Antibody Fv variants against excisionase

The target was excisionase from Enterobacterales: MINLDCIPISAYCQYTGESVEAINKRLQRQFWIEGVHVLKVNGAKERWIDLVEVSKWARRNKMNLSSLGG

The starting Fv, with its heavy and light chains each numbered sequentially: VH: QVQLQESGPGLVKPSQTLSLTCSFSGFSLSTPISGVGWIRQPSGKGLEWLAHIWSDDEKYYNPSLKSRLTISKDTSKNQVSLKITSVTAADTAVYFCAHLLIVLLAFRYWGQGTLVTVSS VL: DIQMTQSTSSLSASVGDRVTITCRASQSISGIFNWYQQKPGKAVKLLIYYADELYSGVPSRFSGSGSGTDYTLTISSLQQEDFATYFCQQDVYDLPTFGQGTKLEIK

Predicted complex (target, then binder):
Amino acid sequence: MINLDCIPISAYCQYTGESVEAINKRLQRQFWIEGVHVLKVNGAKERWIDLVEVSKWARRNKMNLSSLGG
Amino acid sequence: QVQLQESGPGLVKPSQTLSLTCSFSGFSLSTPISGVGWIRQPSGKGLEWLAHIWSDDEKYYNPSLKSRLTISKDTSKNQVSLKITSVTAADTAVYFCAHLLIVLLAFRYWGQGTLVTVSS
Amino acid sequence: DIQMTQSTSSLSASVGDRVTITCRASQSISGIFNWYQQKPGKAVKLLIYYADELYSGVPSRFSGSGSGTDYTLTISSLQQEDFATYFCQQDVYDLPTFGQGTKLEIK
Repeated sequence: MINLDCIPISAYCQYTGESVEAINKRLQRQFWIEGVHVLKVNGAKERWIDLVEVSKWARRNKMNLSSLGG
Repeated sequence: QVQLQESGPGLVKPSQTLSLTCSFSGFSLSTPISGVGWIRQPSGKGLEWLAHIWSDDEKYYNPSLKSRLTISKDTSKNQVSLKITSVTAADTAVYFCAHLLIVLLAFRYWGQGTLVTVSS
Repeated sequence: DIQMTQSTSSLSASVGDRVTITCRASQSISGIFNWYQQKPGKAVKLLIYYADELYSGVPSRFSGSGSGTDYTLTISSLQQEDFATYFCQQDVYDLPTFGQGTKLEIK
């Protein structure tokens, strides 16, 4: 199955300028979720990034938690 | 390789409309994760965000300037334009465009800037 | 609506010094917080995004920290090329605002 909105983590990092360490930290903090934002694909040598899911996450991050009451 | 270049009139008379164009390469506004923003800097002063546009045509404007600003894109030409109406001397600044990437929520690459002077 | 304040407009330091630049938000923000470097005659560079993530190609002597209203940029050992003005910026609700800038000067 090929998902055009998913790319290998190495390609993601080269395109965006993010480090693998930044992604791993996001997973450890449970800001990104394995199986959602970062995928292990059968037969692939490296993890993949779901661009749609990370973009959704970034758009949700635009909300300031303090503004939910105001 | 991402590159952005601003072009503008250099000199504009008060009350006229300032038109700026950002031409870029190394990314496209047909991809759903990119945007372009405009930031200005008066001489010796800080950075002031003006507006930005996302690939899906969502537009955001600095509220203090909103009535005077219009941002638009031409995806096929890799260009984003900004218009500022009714300019005064307060609009004299270096104007930058910058690549905005949704996953970073940051202006990752900036143009060199273009100076616009508003003078009678 | 969210104001960013860099209380120090100019800071002097020597090569090799540890330098800290601070920025305060007028209200608590959720970590959509960036640091930029500006040198005369050069394009502005992104240094830090999401408060503490080092952008590609930025030397490891730069680091960011903070949460809520208080954020810092640290240069662990100042180099000659670090002479610049540093700006903080937030982008909650697609309404970015910048701090006024802190000019870092060599003694």

Every structure and outcome here came from a computer prediction, and none was measured in a laboratory.

1. The first step put asparagine in place of light Tyr49 and histidine in place of light Tyr93. Tyr49 had packed against and hydrogen-bonded to target Glu18, while Tyr93 had bonded backbone to backbone with target Lys62 and rested on Met63. Upon these replacements, the complex was predicted to form less readily. No reliable pose emerged, so neither change could be singled out. The starting design remained the parent, meaning the best design so far.

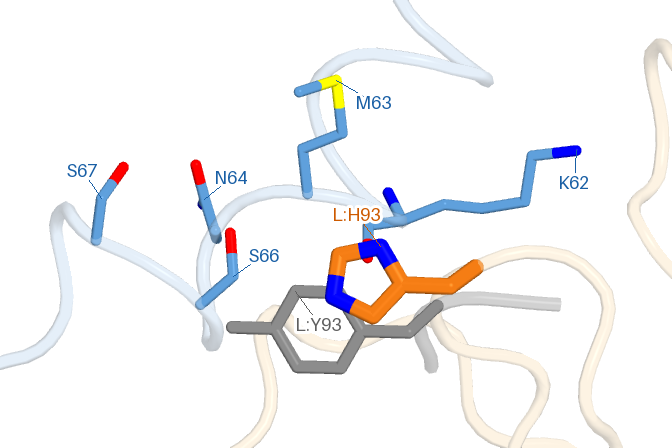
Histidine (orange) in place of light Tyr93 (gray), with target Lys62, Met63 and Asn64 (blue). Each close-up shows one of several predicted models, with close polar atoms joined by dashes; some don't hold up in repeat predictions, and the text doesn't count them.

2. Next came tyrosine in place of heavy Trp54, which had grazed target Lys62, and arginine in place of light Tyr49, the partner of target Glu18. Checked in silico, the pair looked like a downgrade and was dropped. Arginine can pair with glutamate in principle, but the modelled pose was too uncertain to show whether it did.

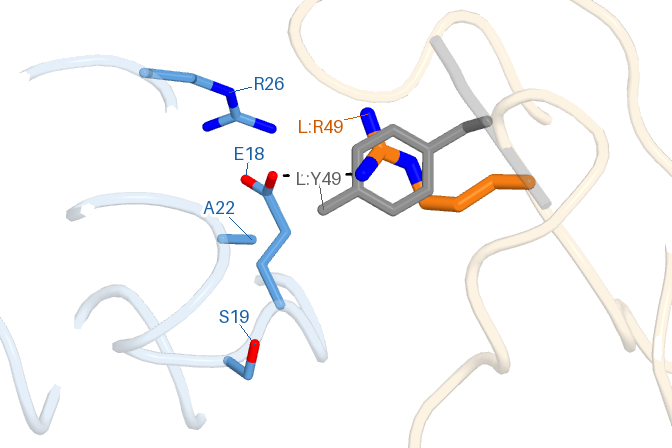
Arginine in place of light Tyr49, with target Glu18, Ala22 and Arg26.

3. This step put aspartate in place of light Glu53, which had formed a salt bridge with target Lys25. The model indicated improved binding, and the variant became the parent. Aspartate kept that bridge, added another to target Arg26 and packed against Ala22, although it lay near the like charge of Glu18. Light Asp52 gained a backbone hydrogen bond to target Lys25, while heavy Asp56 lost its bridge to target Arg59. The shorter acid probably fitted this basic stretch of helix better.

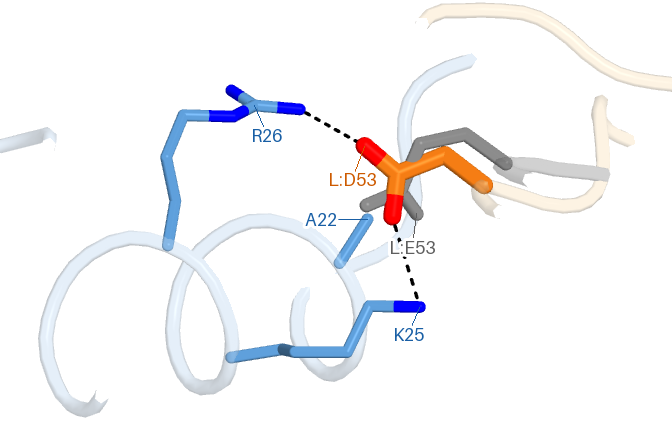
Aspartate in place of light Glu53, with target Ala22, Lys25 and Arg26.

4. Asparagine was tried in place of heavy Arg108, which had hydrogen-bonded to the backbone of target Tyr15 and leaned on Thr16. With this replacement, the complex was predicted to form about as readily, and the parent stayed. Asparagine only brushed target Thr16, and a few contacts elsewhere lapsed. The long reach of arginine apparently contributed little overall.

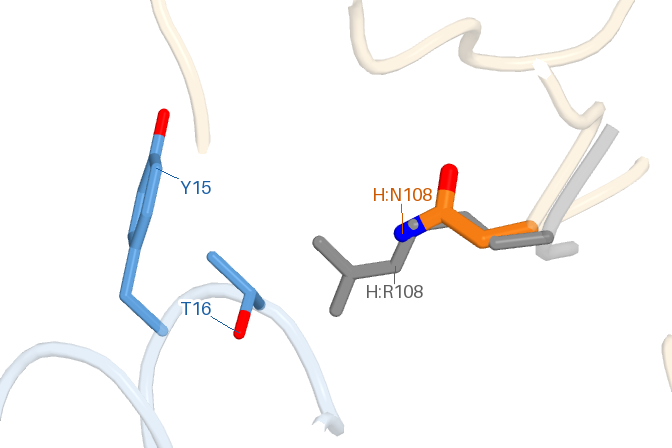
Asparagine in place of heavy Arg108, with target Tyr15 and Thr16.

5. Histidine went in place of light Tyr55, which had hydrogen-bonded to the backbone of target Thr16 and packed against Thr16 and Gly17. On computational checking, this looked like a downgrade, and it was not kept. Histidine preserved the hydrogen bond and the Gly17 contact but gave up the packing on Thr16. Contacts elsewhere were both gained and lost, leaving no clear cause.

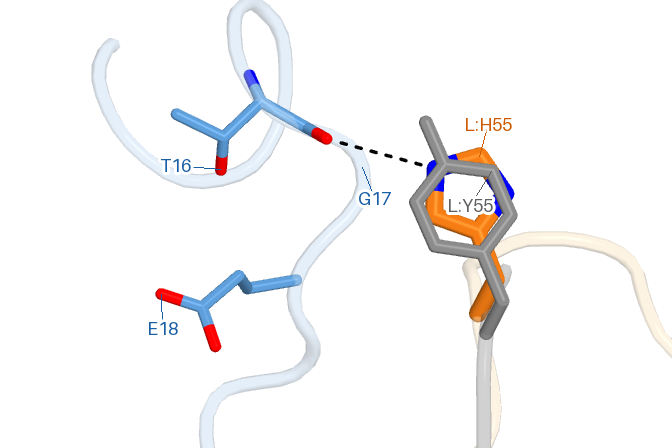
Histidine in place of light Tyr55, with target Thr16, Gly17 and Glu18.

6. This step combined tryptophan in place of light Asp52 with serine in place of light Tyr55. The aspartate had formed salt bridges with target Lys25 and Arg29, and the tyrosine had lain against target Thr16 and Gly17. The model reported impaired binding, so the parent stood. Tryptophan rested on target Arg29 and Gly70, serine scarcely reached Gly17, and light Asp53 lost its bridge to target Lys25. Either weaker charge pairing or thinner packing could have been responsible.

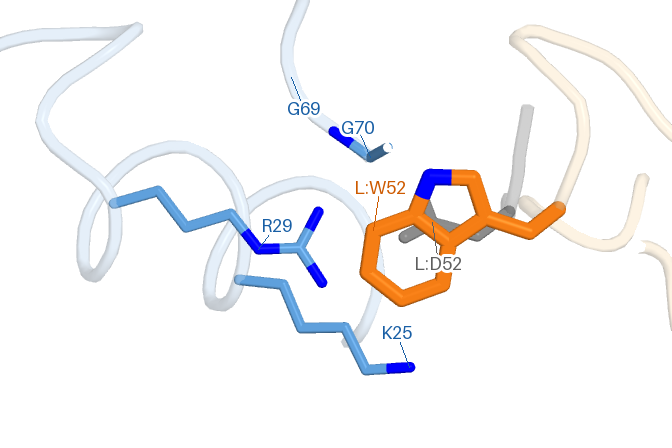
Tryptophan in place of light Asp52, with target Lys25, Arg29 and Gly70.

7. Glutamate was put in place of light Tyr50, whose ring had packed against target Arg26 and Trp57. Upon this replacement, the complex was predicted to form far less readily, and the variant was set aside. Glutamate made a salt bridge with Arg26, but the Trp57 contact disappeared and the binder shifted on the target. The broad aromatic face probably helped to seat the light chain in a way that a charge pair could not.

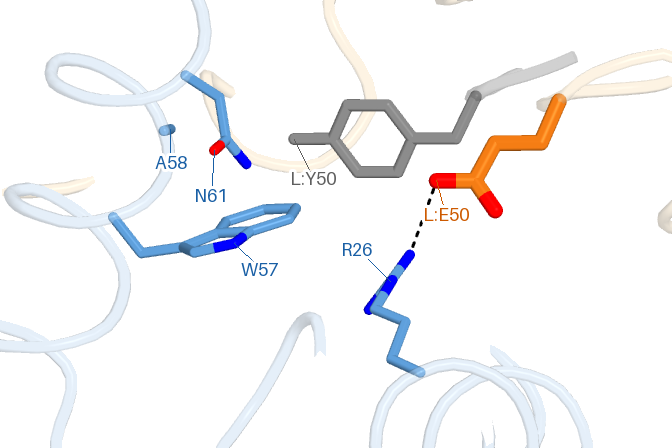
Glutamate in place of light Tyr50, with target Arg26 and Trp57.

8. Next were tryptophan in place of light Tyr49, which had engaged target Glu18, and lysine in place of light Asp53, which had bridged to target Lys25 and Arg26. Checked in silico, they looked like a large downgrade, and neither was kept. There was no trustworthy pose to inspect. Lysine may have been repelled by the basic patch, and tryptophan lacked the hydroxyl of tyrosine, but their effects could not be separated.

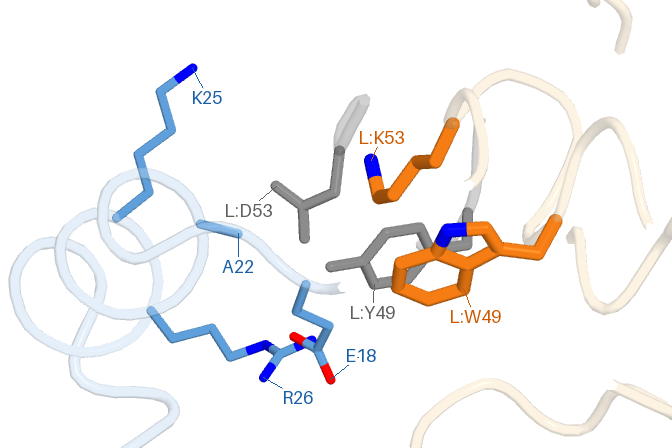
Tryptophan in place of light Tyr49 and lysine in place of light Asp53, with target Glu18, Lys25 and Arg26.

9. Serine went in place of heavy Leu105, and asparagine in place of light Ser30. Leu105 had packed against target Ala58 and Lys62, while Ser30 had made hydrogen bonds with target Asn61 and Asn64. The model indicated greatly improved binding, and this became the parent. The new serine only skimmed target Lys62, and the asparagine hardly met Asn61. Elsewhere, however, heavy Ile102 settled against target Ser55 and Ala58, and heavy Asp56 recovered its bridge to target Arg59. Less bulk at heavy 105 may have let the neighboring residues fit the helix better, though the credit belonged to the pair.

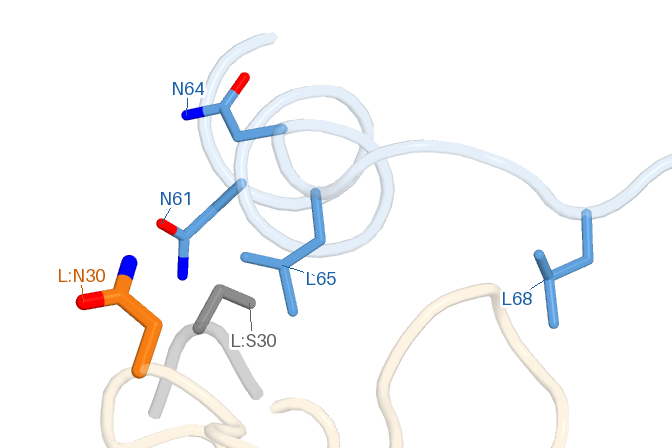
Asparagine in place of light Ser30, with target Asn61, Asn64, Leu65 and Leu68.

10. This step put glutamine in place of heavy Trp54 and leucine in place of light Tyr55. The tryptophan had grazed target Arg59 and Lys62, and the tyrosine had bonded to the backbone of target Thr16 while covering Thr16 and Gly17. With both replacements, the complex was predicted to form more readily, and they were carried forward in a new parent. Glutamine hydrogen-bonded to Arg59, and leucine kept only the Gly17 contact. Heavy Phe27 also gained packing on target Tyr15, and heavy Pro32 on target Asp5 and Leu51. These added contacts may have helped, but neither replacement was tested alone.

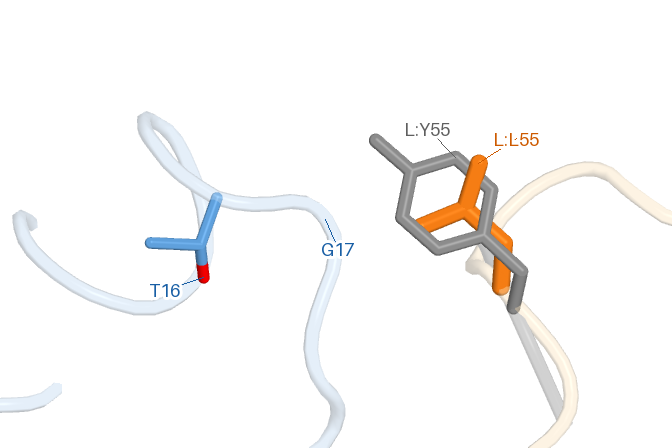
Leucine in place of light Tyr55, with target Thr16 and Gly17.

11. Alanine was tried in place of heavy Thr31, with arginine in place of heavy His99. Both old residues had lightly touched target Tyr15, and the threonine also Leu51. In silico, the combination looked like a downgrade, leaving the parent unchanged. Arginine packed against Tyr15 and hydrogen-bonded to it, while alanine remained marginal. Heavy Phe27, however, lost target Tyr15, and heavy Pro32 lost target Asp5 and Val52. The new bond may have come at the expense of the first heavy-chain loop.

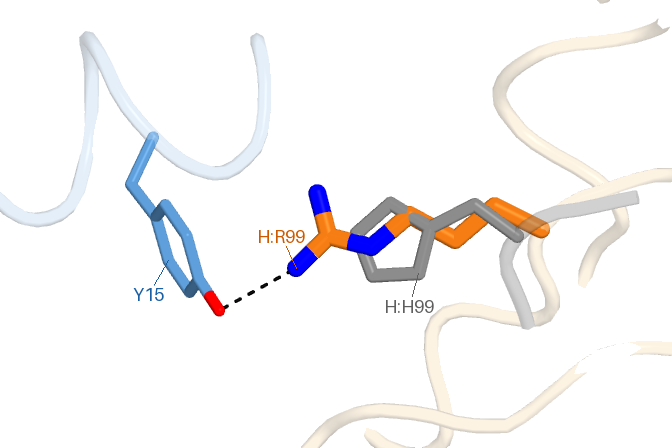
Arginine in place of heavy His99, with target Tyr15.

12. Histidine went in place of light Ile32, and valine in place of light Asp53. The isoleucine had brushed target Asn61, Lys62 and Leu68, and the aspartate had paired with target Lys25 and Arg26. The model's output was impaired binding, and the parent was retained. Histidine packed against Asn61, whereas valine made only a glancing contact with target Ala22. Loss of the salt bridges was a plausible cause, in keeping with step 8, although histidine may have contributed.

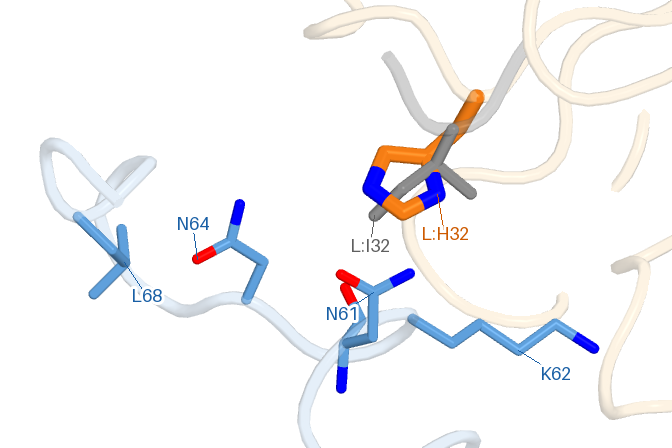
Histidine in place of light Ile32, with target Asn61, Lys62 and Leu68.

13. Next came phenylalanine in place of heavy Ser28 and glutamate in place of heavy Ser55. The serines had just reached target Tyr15 and Arg59, respectively. Upon these replacements, the complex was expected to form about as readily, so the parent stayed. Phenylalanine still only grazed Tyr15. Glutamate formed a salt bridge with Arg59, but heavy Gln54 lost its hydrogen bond to that residue, so the arginine may simply have exchanged partners.

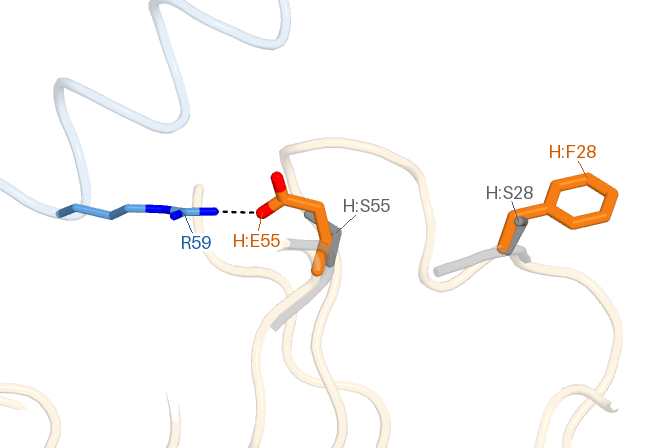
Glutamate in place of heavy Ser55 and phenylalanine in place of heavy Ser28, with target Arg59.

14. This step put tryptophan back in place of heavy Gln54, which had hydrogen-bonded to target Arg59, and valine in place of heavy Ser105, which had skimmed target Lys62. Checked computationally, the pair looked like a severe downgrade and was dropped. Tryptophan made only faint contact with Arg59 and Lys62, and valine packed against Lys62. Despite some gains elsewhere, heavy Val103 lost target Trp32, and heavy Arg108 lost contacts with target Tyr15 and Thr16. Added bulk at one or both positions probably disturbed the third heavy-chain loop.

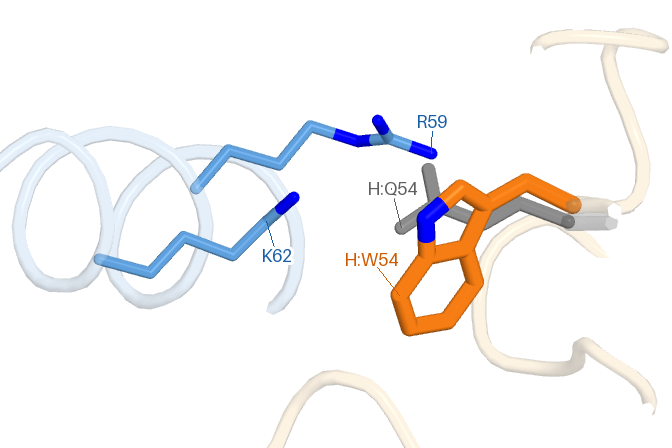
Tryptophan in place of heavy Gln54, with target Arg59 and Lys62.

15. Glutamine was tried in place of light Leu55, which had rested on target Gly17. The model indicated essentially unaltered binding, and leucine stayed in the parent. Glutamine kept the Gly17 contact and restored a hydrogen bond to the backbone of target Thr16. Histidine had made that bond too and had fared worse than tyrosine, so the bond did not appear to decide the ranking here.

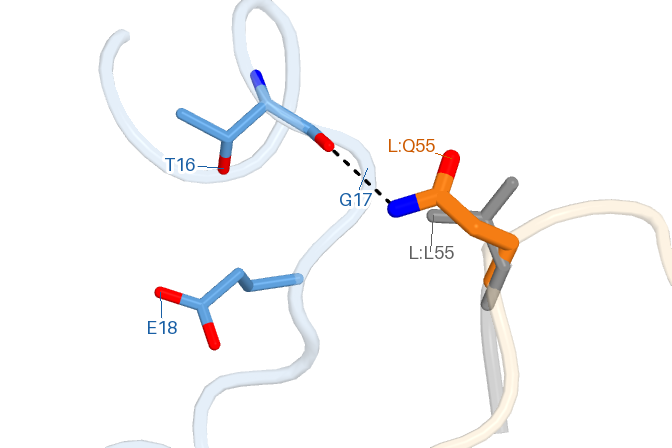
Glutamine in place of light Leu55, with target Thr16, Gly17 and Glu18.

16. Leucine went in place of heavy Gln54, the hydrogen-bond partner of target Arg59, and asparagine in place of light Asp94, which had packed against target Lys62 and formed a salt bridge with it. With these replacements, the complex was predicted to form about as readily, and the parent stood. Leucine hardly reached Arg59, while asparagine kept the packing and hydrogen-bonded to Lys62. Light Asp53 also lost its bridge to target Arg26. Unless opposing effects cancelled, the glutamine's hydrogen bond was dispensable.

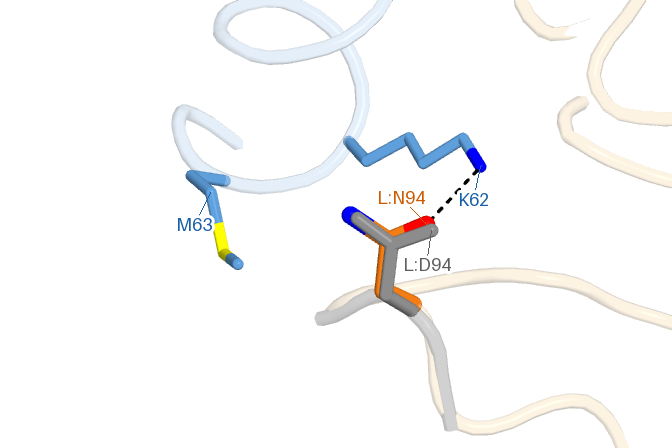
Asparagine in place of light Asp94, with target Lys62 and Met63.

17. Threonine alone was put in place of light Asp94, the salt-bridge partner of target Lys62. Checked in silico, it looked like a wash and was not adopted. Threonine packed against the lysine without pairing with its charge. The bridge was apparently not needed, perhaps because light Asp91 also paired with that lysine in the parent.

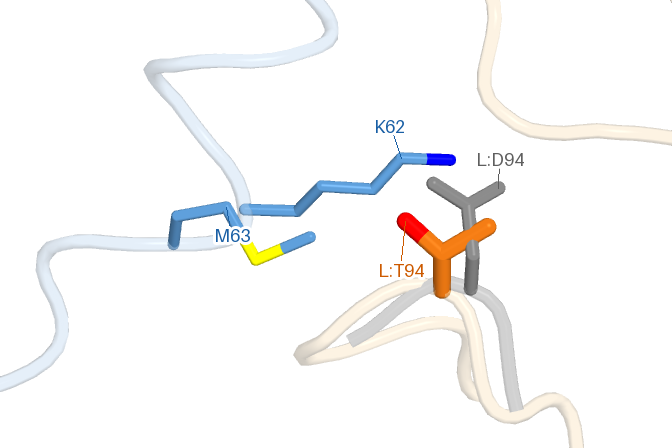
Threonine in place of light Asp94, with target Lys62 and Met63.

18. This step combined threonine in place of light Ser56 with asparagine in place of light Asp94. The serine had lain against target Gly17, bonded backbone to backbone, and the aspartate had bridged to target Lys62. The model reported about the same binding, and the parent remained. Threonine kept the serine's contacts and added a hydrogen bond to the Gly17 backbone, while asparagine again packed against and bonded to Lys62. Both positions seemed to tolerate similar small polar side chains.

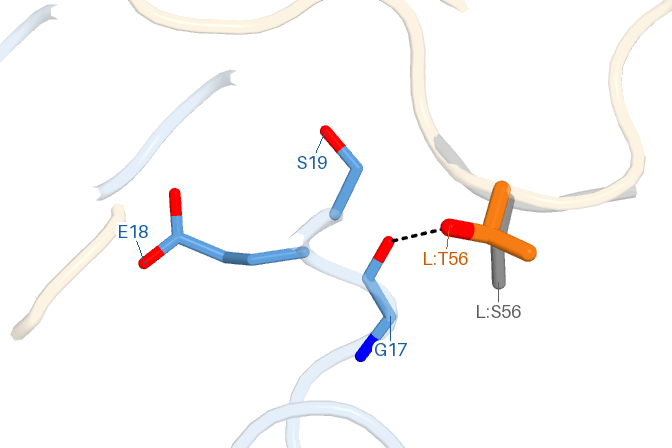
Threonine in place of light Ser56, with target Gly17, Glu18 and Ser19.

The best design overall was the parent from step 10, which ranked far above the start and had a confidently predicted interface. Its heavy chain carried glutamine in place of Trp54 and serine in place of Leu105. Its light chain carried asparagine in place of Ser30, aspartate in place of Glu53 and leucine in place of Tyr55.

Its sequence was: VH: QVQLQESGPGLVKPSQTLSLTCSFSGFSLSTPISGVGWIRQPSGKGLEWLAHIQSDDEKYYNPSLKSRLTISKDTSKNQVSLKITSVTAADTAVYFCAHLLIVLSAFRYWGQGTLVTVSS VL: DIQMTQSTSSLSASVGDRVTITCRASQSINGIFNWYQQKPGKAVKLLIYYADDLLSGVPSRFSGSGSGTDYTLTISSLQQEDFATYFCQQDVYDLPTFGQGTKLEIK

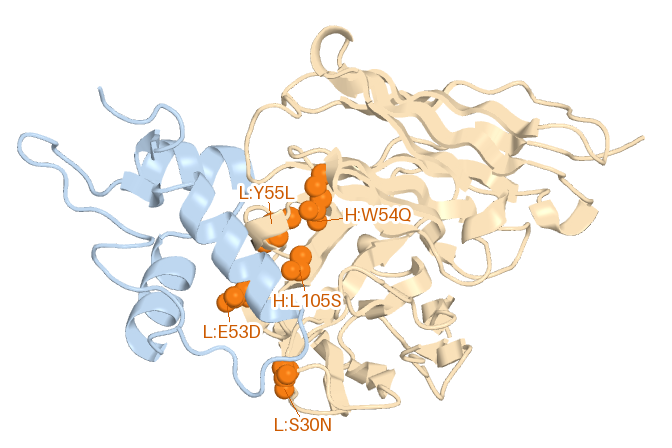
The whole final complex, with the target in pale blue, the binder in pale orange and the side chains that differ from the start as orange spheres.

On the light chain, the predictions favored aromatic residues next to short acids: Tyr50 against target Trp57, Tyr49 at target Glu18, and Asp52 and Asp53 facing the basic patch around target Lys25 and Arg26. Single replacements supported Tyr50 and Asp53, whereas the evidence for Tyr49 and Asp52 came only from pairs. Light 55 did equally well with leucine or glutamine over target Gly17, and light 94 needed no charge.

On the heavy chain, the favored design laid Phe27, Pro32, Ile33 and Leu101 over the target surface around Tyr15 and Leu51, and set heavy Val103 against target Tyr12, Trp32 and Val54. Paired replacements pointed to a small residue at heavy 105, and to glutamine or leucine rather than tryptophan at heavy 54, beside target Arg59 and Lys62.

The predictions disfavored glutamate at light 50 and histidine at light 55, along with variants that removed the acids at light 52 or 53 or added bulk at both heavy 54 and 105. An extra hydrogen bond or salt bridge often brought no predicted gain, particularly when existing packing was lost along the way.